# Fitting an antibody to a MafI family immunity protein

How can antibody loops grip a helical surface that mixes charged and greasy side chains? Covering nonpolar groups is generally favorable, but polar groups stripped of water need new partners. Here the target is a MafI family immunity protein from Sphingobacterium, and the binder is an antibody Fv. All structures and binding effects described are inferred by computation, not observed in experiments.

Target: MDFEEVNRILFFTKKENIIINTLKSLLSNALLLGVKMECKLIVEEYIKYNEFGLAFEHIVYELGENDIRITNEFYFDLKKIADLMEINEDEYRPMLLKLIS

Starting binder: VH: DVQLQESGPSLVKPSQTLSLTCSVTGDSPLAPTYSWIRKFPGNRLEYMGYVNYKGIARYNPSLKSRISITRDTSKNQYYLDLNSVTTEDTATYYCANHPIRYWGQGTLVTVSA VL: DIVLTQSPATLSVTPGNSVSLSCRASQSVGNNVHWYQQKSHESPRLLIKAVSTLESGIPSRFSGSGSGTDFTLSINSVETEDFGMYFCQQHKYGSTTFGGGTKLEIK

Computed backbone of the complex, before any changes:
Amino acid sequence: MDFEEVNRILFFTKKENIIINTLKSLLSNALLLGVKMECKLIVEEYIKYNEFGLAFEHIVYELGENDIRITNEFYFDLKKIADLMEINEDEYRPMLLKLIS
Amino acid sequence: DVQLQESGPSLVKPSQTLSLTCSVTGDSPLAPTYSWIRKFPGNRLEYMGYVNYKGIARYNPSLKSRISITRDTSKNQYYLDLNSVTTEDTATYYCANHPIRYWGQGTLVTVSA
Amino acid sequence: DIVLTQSPATLSVTPGNSVSLSCRASQSVGNNVHWYQQKSHESPRLLIKAVSTLESGIPSRFSGSGSGTDFTLSINSVETEDFGMYFCQQHKYGSTTFGGGTKLEIK
Repeated sequence: MDFEEVNRILFFTKKENIIINTLKSLLSNALLLGVKMECKLIVEEYIKYNEFGLAFEHIVYELGENDIRITNEFYFDLKKIADLMEINEDEYRPMLLKLIS
Repeated sequence: DVQLQESGPSLVKPSQTLSLTCSVTGDSPLAPTYSWIRKFPGNRLEYMGYVNYKGIARYNPSLKSRISITRDTSKNQYYLDLNSVTTEDTATYYCANHPIRYWGQGTLVTVSA
Repeated sequence: DIVLTQSPATLSVTPGNSVSLSCRASQSVGNNVHWYQQKSHESPRLLIKAVSTLESGIPSRFSGSGSGTDFTLSINSVETEDFGMYFCQQHKYGSTTFGGGTKLEIK
């Protein structure tokens, strides 16, 4: 394994860790905003199995389904993880934009 | 543990819709999600898509114009519809949970005039 | 758009010998690689999840390794029940693809 290959592995590990930590932080903030404990259990299961797309999707749907108000800061944090995961903003912006207060 | 069973026709004519059912029994996760996968002659596997616990589906882009994956939670059944089939859709069709761990037995569907 | 290339397409081995099966991704997929075995007339079964984690009930002669774009399934001392097809599979952020498979057959 050459130096360039080692560097690619280290970069991907950092990216994956950032995604995991940001999803956990987003979940914690969503819980404080009022999503149910069931959401926590489901998102944690998705993260455990590296289903980061499903974890993200679940948080977004629970916020929308329960009409939970979010801040601009929360939306920015969510967008940051979505960009890292290459999720198009059109997939979540229509649902979440109306929740900003 | 989860048990999955595919059912549907074994022969479909070109230009028709292939419709299959996945019947699921046993334990399920808090957010059940089920996938369809097919195996072509020559052993190539193709992931077709899933439907999640909210009824929202995501599809392999190569199939997106022709595929529908739906569910009936009261029957714990998951459905595949593939429109406008050709002989190149001849394959063994599997349902599976997501993340993929348990697979059904598979059902061979032949598309032939 | 992620392509998984498995090599060799067919691997002939005498029982008791060890083998390695390659899976190469067209772009980095991290630790989101899984391995499945499919014997004749059976459904696929999960062998290894997340590159190297052995699924419950799978013999310890199976192991997985790799990272980034290059992944390997190893079978130490192949037994007669091991012959069949082996597939790698990746799942990255809603994208799921399978490799073309390696057929493990008796020499």

HC and LC mark the binder's heavy and light chains, each numbered sequentially rather than by an antibody scheme. Each trial is compared with the parent sequence, the best design up to that point.

## CDR-H2 and CDR-L3

Problem 1. What does HC Y53W do in CDR-H2?

Solution. The predicted effect is negative. Neither the starting binder nor this variant docks reliably, so no contact can explain the cost of the larger ring.

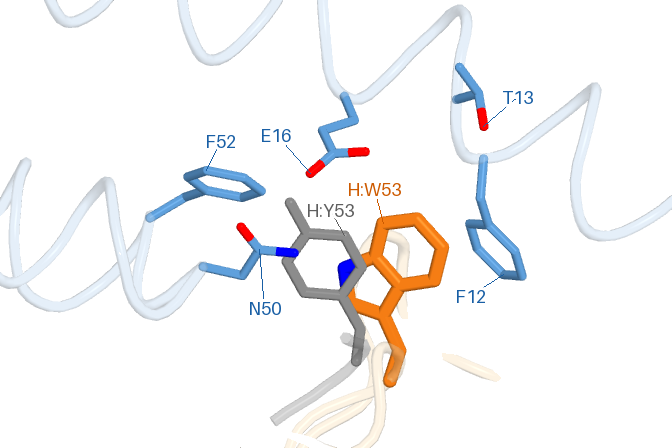
HC Y53W near target F12, E16 and F52, with the old binder laid onto the new pose; in close-ups, old side chains are gray, new ones orange and target residues blue. Here and below, any dashes link polar atoms that lie close in one sampled model; the discussion ignores those that don't recur across predictions.

Problem 2. What about HC I56R, in the same loop?

Solution. Computed binding stays about level. The added positive charge leaves the placement uncertain, and the starting design remains the parent sequence.

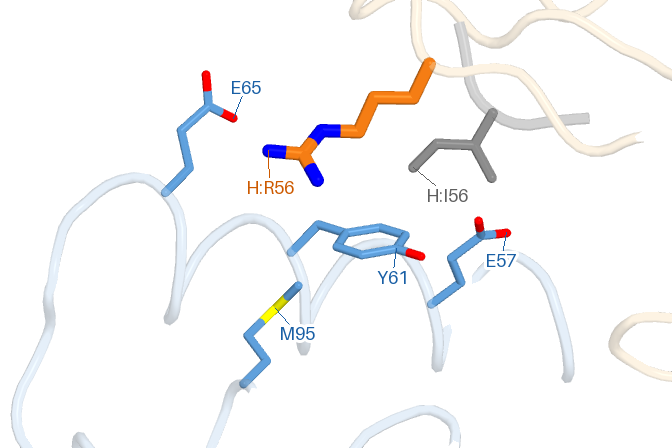
HC I56R with target E57, Y61 and E65.

Problem 3. How does HC K54S in CDR-H2 fare together with LC G94R in CDR-L3?

Solution. Computed binding goes up, and both changes carry forward. A defined pose emerges: HC S54 hydrogen-bonds to target H58 and rests against Y61, while LC R94 lies along target G53, E57 and I87, forming salt bridges with E57 and E91. Arginine's long, positive side chain suits two nearby carboxylates, though this trial cannot divide the credit.

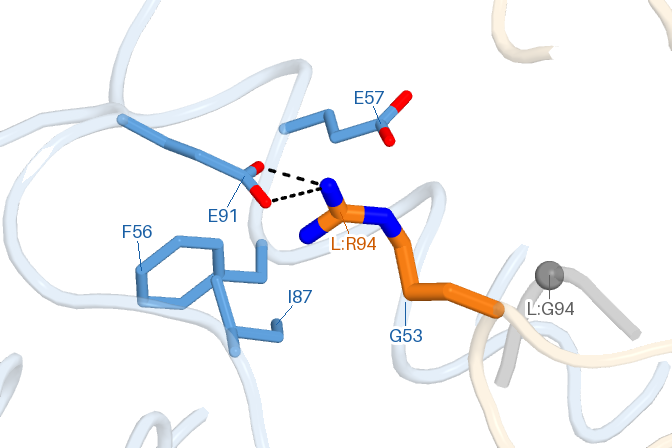
LC G94R with target G53, E57, I87 and E91.

## CDR-H1 and the light-chain loops

Problem 4. What follows from HC T33Y/Y53P with LC N31S, in CDR-H1, H2 and L1?

Solution. The predicted effect is positive, and all three join the parent sequence. HC T33 only grazed target Y46 and L54; tyrosine covers both, reaches E57 and H58, and hydrogen-bonds to H58. HC 53 trades a hydrogen bond to target E38 and contact with I42 and H58 for proline packing against Y61. LC 31 leaves target F12 for backbone hydrogen bonds with E16 and N50. The pose also shifts, so no single change can claim the gain.

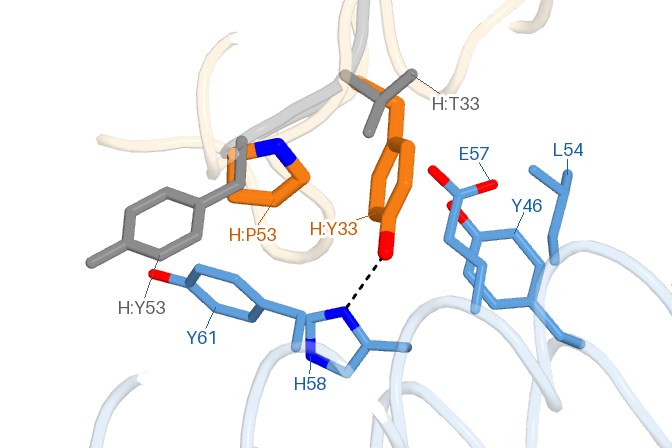
HC T33Y/Y53P with target Y46, L54, H58 and Y61, the old binder laid onto the new pose.

Problem 5. What happens on reverting HC Y33T and LC R94G together?

Solution. Computed binding goes down sharply. HC T33 retains only target L54, LC G94 has no lasting contact, and the binder shifts. Losing the broad ring and both salt bridges is the likely cause, in unknown proportions.

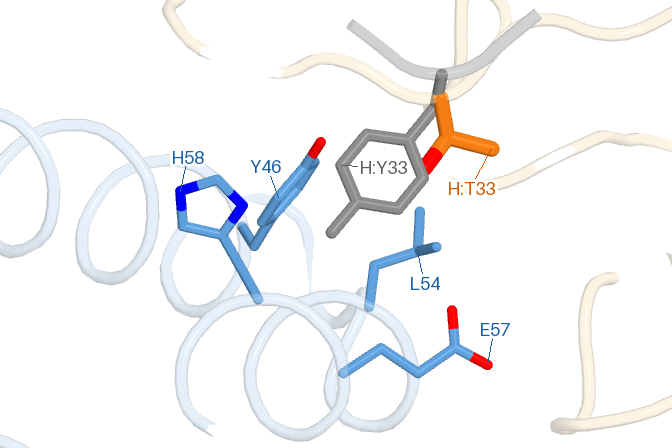
HC Y33T with target Y46, L54, E57 and H58.

Problem 6. What is the effect of HC P29K in CDR-H1?

Solution. The predicted effect is positive, and lysine is kept. Proline made no consistent contact, whereas lysine brushes target E38 and I42. HC H98 also gains a backbone hydrogen bond with target Y46. Charge attraction or a freer loop may help, but such light contact settles little.

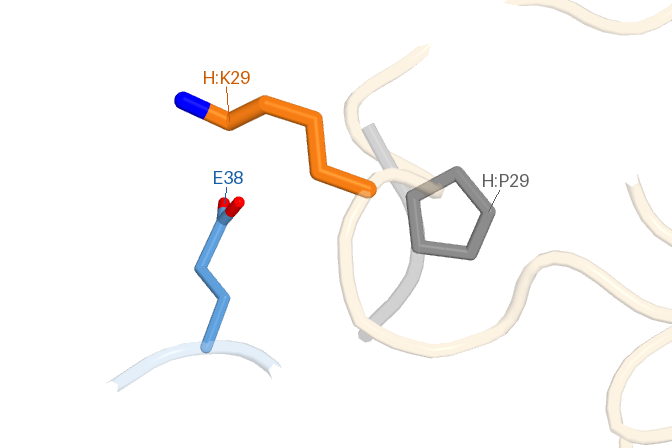
HC P29K near target E38, with the old binder laid onto the new pose.

## The CDR-H2 tip and its light-chain counterparts

Problem 7. How does HC P53E/S54Y perform with LC S28T in CDR-L1?

Solution. Computed binding goes down. HC Y54 keeps target Y61 and adds contact with E65 and a hydrogen bond to E62, while LC T28 sits closer against target F12. However, HC E53 abandons target Y61 and approaches the like-charged E38, and HC Y33 slips off target H58. These costs may outweigh the added contacts.

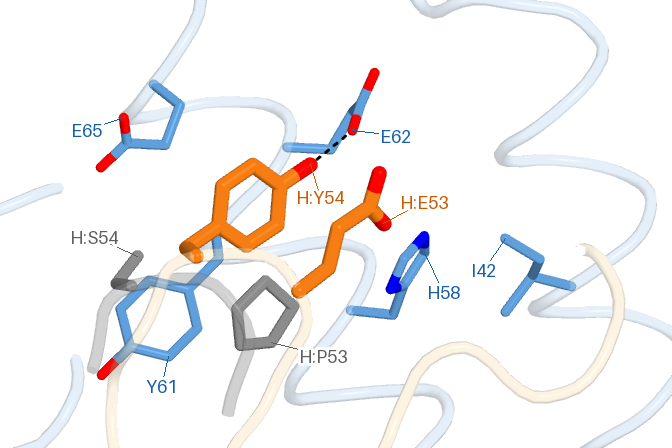
HC P53E/S54Y with target H58, Y61, E62 and E65.

Problem 8. What about HC P53V with LC R94Y?

Solution. The predicted effect is strongly negative, and the complex no longer has a reliable pose. Tyrosine cannot replace arginine's salt bridges, and valine lacks proline's backbone constraint. Either or both could be responsible.

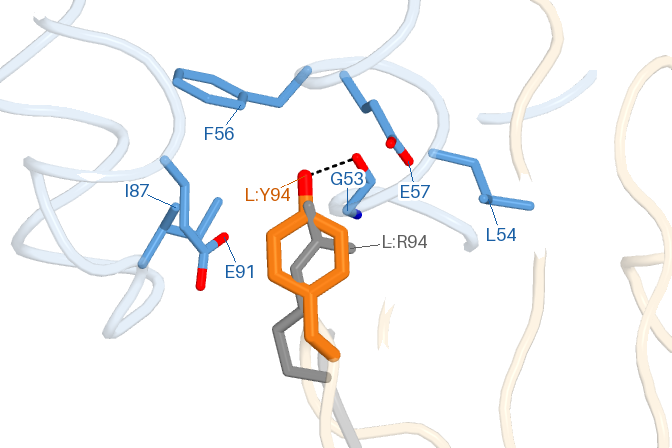
LC R94Y with target E57, I87 and E91.

Problem 9. What does LC V29N do in CDR-L1?

Solution. Computed binding is essentially unchanged, so the parent sequence stands. Both side chains merely skim target F12, which may explain the tolerance. Elsewhere, HC K29 gains a salt bridge to target E38 while HC H98 loses its bond to target Y46.

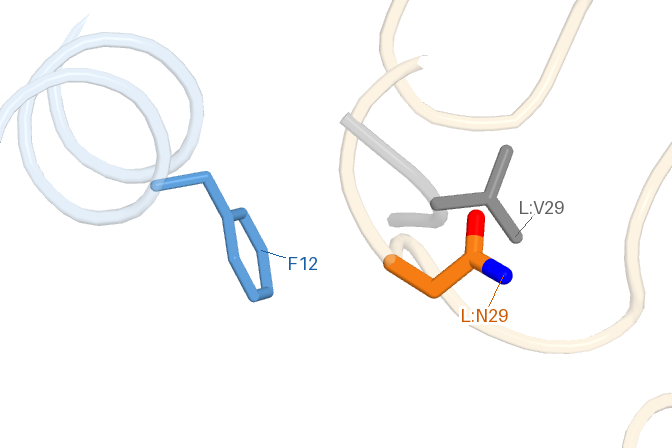
LC V29N beside target F12.

Problem 10. How does adding one methyl group, HC S54T, affect the design?

Solution. Computed binding goes down steeply. Threonine still touches target Y61, and the only contact lost is between LC H91 and target L54. The contacts do not explain so large a drop; perhaps this turn accommodates a branched side chain poorly.

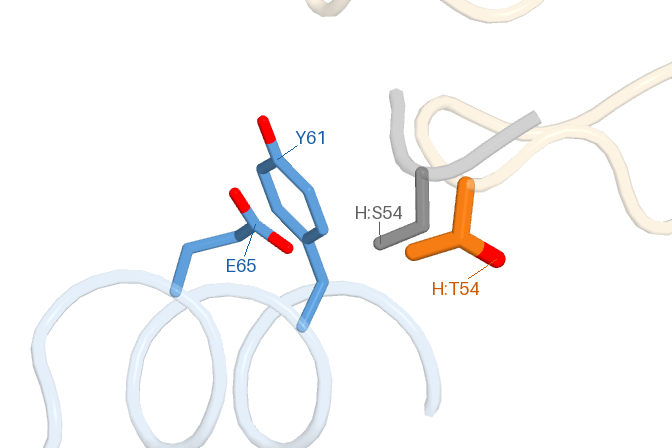
HC S54T with target Y61 and E65.

## The light-chain face and neighboring heavy-chain loops

Problem 11. What comes of HC K29R with the framework change LC K49Q?

Solution. The predicted effect is negative. HC R29 loses lysine's light touch on the target. LC Q49 still lies against target Y49 but no longer hydrogen-bonds to it, and HC Y33 loses packing with target Y46 and H58. Keeping the charge at HC 29 does not preserve the interface here, though either change could be the cause.

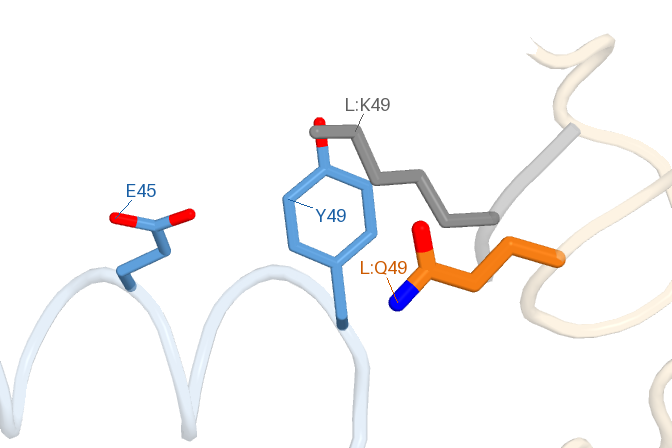
LC K49Q with target E45 and Y49.

Problem 12. What does LC R94W do alone?

Solution. Computed binding goes down. Tryptophan covers target G53 and I87 but cannot form salt bridges with E57 and E91, and nearby LC H91 and Y93 each lose a contact. This isolated change suggests that bulk is no substitute for positive charge here.

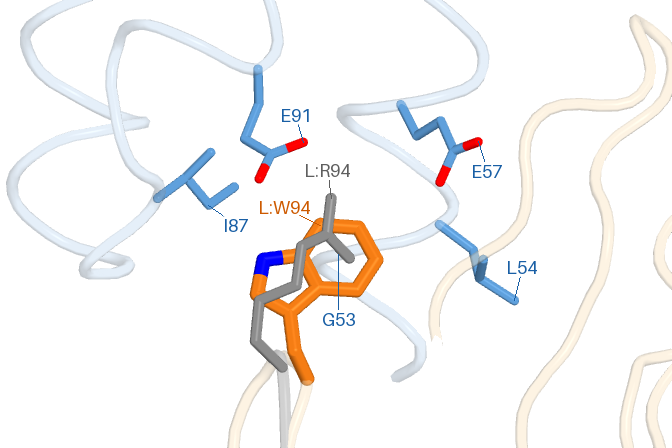
LC R94W with target G53, E57, I87 and E91.

Problem 13. How does HC P53M fare with LC G30D in CDR-L1?

Solution. There is a large negative predicted effect. Methionine keeps contact with target Y61, but aspartate brings negative charge close to target E16, which glycine only brushed. HC Y33 and Y50 both lose packing. Repulsion and the loss of proline's rigidity are both plausible causes.

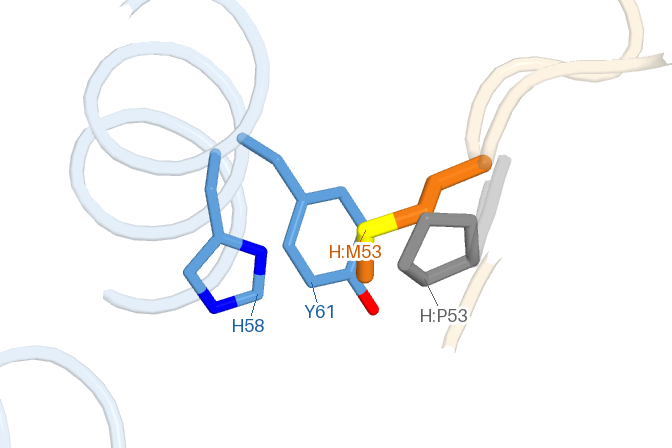
HC P53M with target H58 and Y61.

Problem 14. What about HC L30V in CDR-H1 with LC S28N?

Solution. The predicted effect is neutral, and neither is retained. The shorter valine gives up leucine's marginal contact with target L41 and I42, while asparagine settles against target F12. These small differences may be unimportant or may cancel.

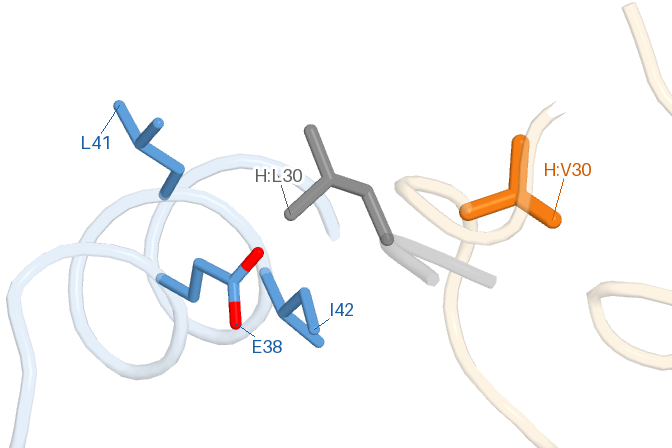
HC L30V with target E38, L41 and I42.

Problem 15. What results from HC N52F in CDR-H2 with LC Y93W in CDR-L3?

Solution. Computed binding goes far down, and docking becomes uncertain. In the parent sequence, HC N52 hydrogen-bonds to target E57, which phenylalanine cannot do. LC Y93 nestles against target I19, F52 and M85, where tryptophan may be too large. Their separate costs are unknown.

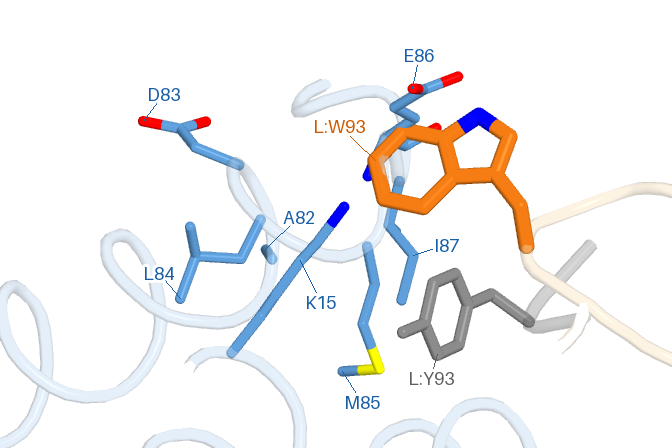
LC Y93W near target K15, L84 and M85, with the variant laid onto the earlier design's pose.

## The heavy-chain rim and CDR-L3

Problem 16. What is the effect of HC A31L/R58N, in CDR-H1 and H2?

Solution. Computed binding goes up, and both enter the parent sequence. HC 31 makes no lasting target contact before or after. HC 58 loses its packing and salt bridge with target E91, and HC H98 loses its bond to target Y46. The contacts do not account for the gain, although LC R94 may already satisfy target E91.

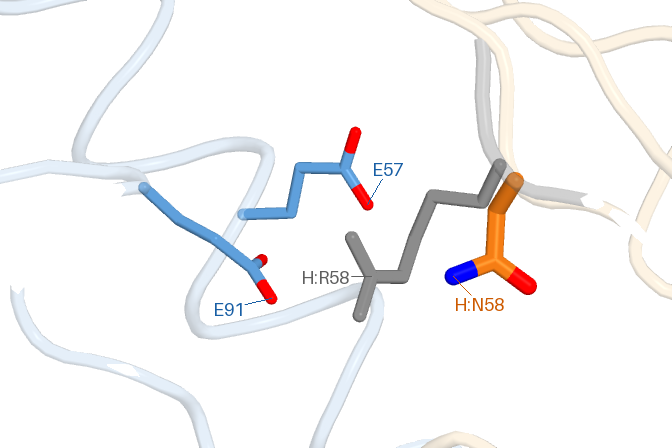
HC R58N with target E57 and E91.

Problem 17. How does HC L30G/S54L perform?

Solution. The predicted effect is heavily negative. HC L30, now resting on target E38 and I42, becomes a glycine that scarcely reaches I42, and HC P32 loses target H58. HC L54 still touches target Y61. A loosened CDR-H1 could contribute, as could replacing the serine, given the earlier threonine result.

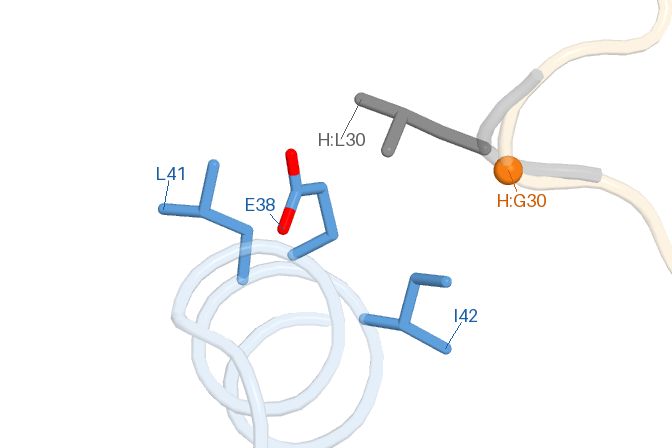
HC L30G with target E38, L41 and I42.

Problem 18. What does LC H91S do in CDR-L3?

Solution. The predicted effect is positive, and serine is adopted. It preserves histidine's hydrogen bond to target E51 while giving up packing against E51 and L54. LC R94 gains contact with target G53, and LC S31 loses its bond with target E16. The smaller donor may let the loop seat more comfortably.

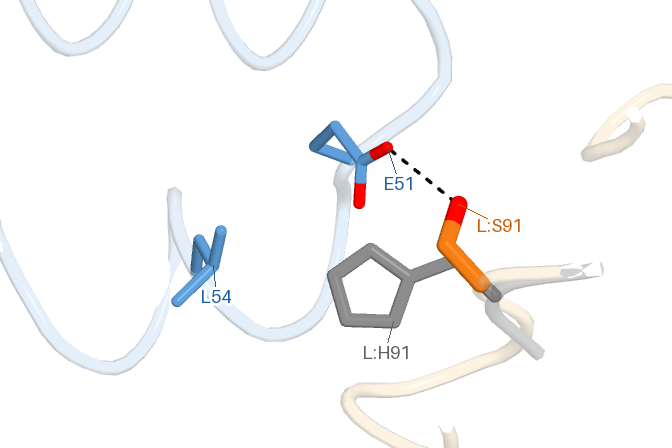
LC H91S with target E51 and L54.

## The assembled interface

The best design carries HC P29K/A31L/T33Y/Y53P/K54S/R58N and LC N31S/H91S/G94R. Its computed binding is far above that of the start, and its interface is predicted with confidence.

Final binder: VH: DVQLQESGPSLVKPSQTLSLTCSVTGDSKLLPYYSWIRKFPGNRLEYMGYVNPSGIANYNPSLKSRISITRDTSKNQYYLDLNSVTTEDTATYYCANHPIRYWGQGTLVTVSA VL: DIVLTQSPATLSVTPGNSVSLSCRASQSVGSNVHWYQQKSHESPRLLIKAVSTLESGIPSRFSGSGSGTDFTLSINSVETEDFGMYFCQQSKYRSTTFGGGTKLEIK

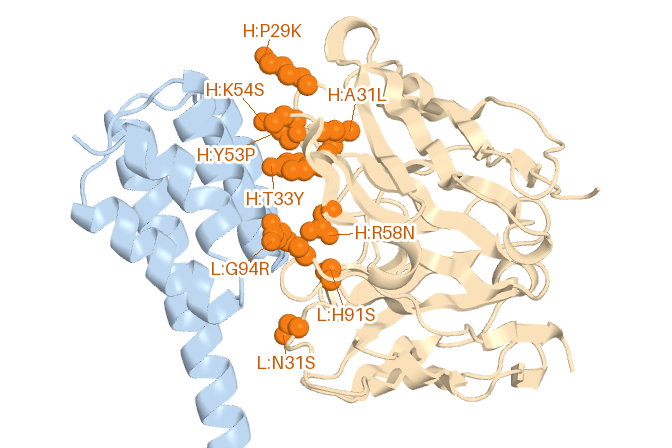
The whole final complex, with the target pale blue, the binder pale orange and side chains differing from the start as orange spheres.

## What this target wants

The predictions favor an aromatic hydrogen-bonding side chain at HC 33, spanning target Y46, L54, E57 and H58, with HC P32, H98 and P99 packing around it. The target's acids call for specific partners: arginine at LC 94 for E57 and E91, donors at HC Y50 and N52 for E57, and a small donor, serine, at LC 91 for E51.

Against target Y61, the favored pair is compact HC P53 and S54. At the edges, HC L30 covers target L41 and I42 with lysine favored beside it at HC 29, LC Y93 meets target I19 and M85, and LC K49, A50 and T53 surround target Y49.

The clearest things to avoid, each tested alone, are threonine at HC 54 and uncharged tryptophan at LC 94. Combined changes also argue against acids near target E16 or E38, and against larger rings at HC 52 and LC 93. Extra contacts or salt bridges do not by themselves guarantee better predicted binding.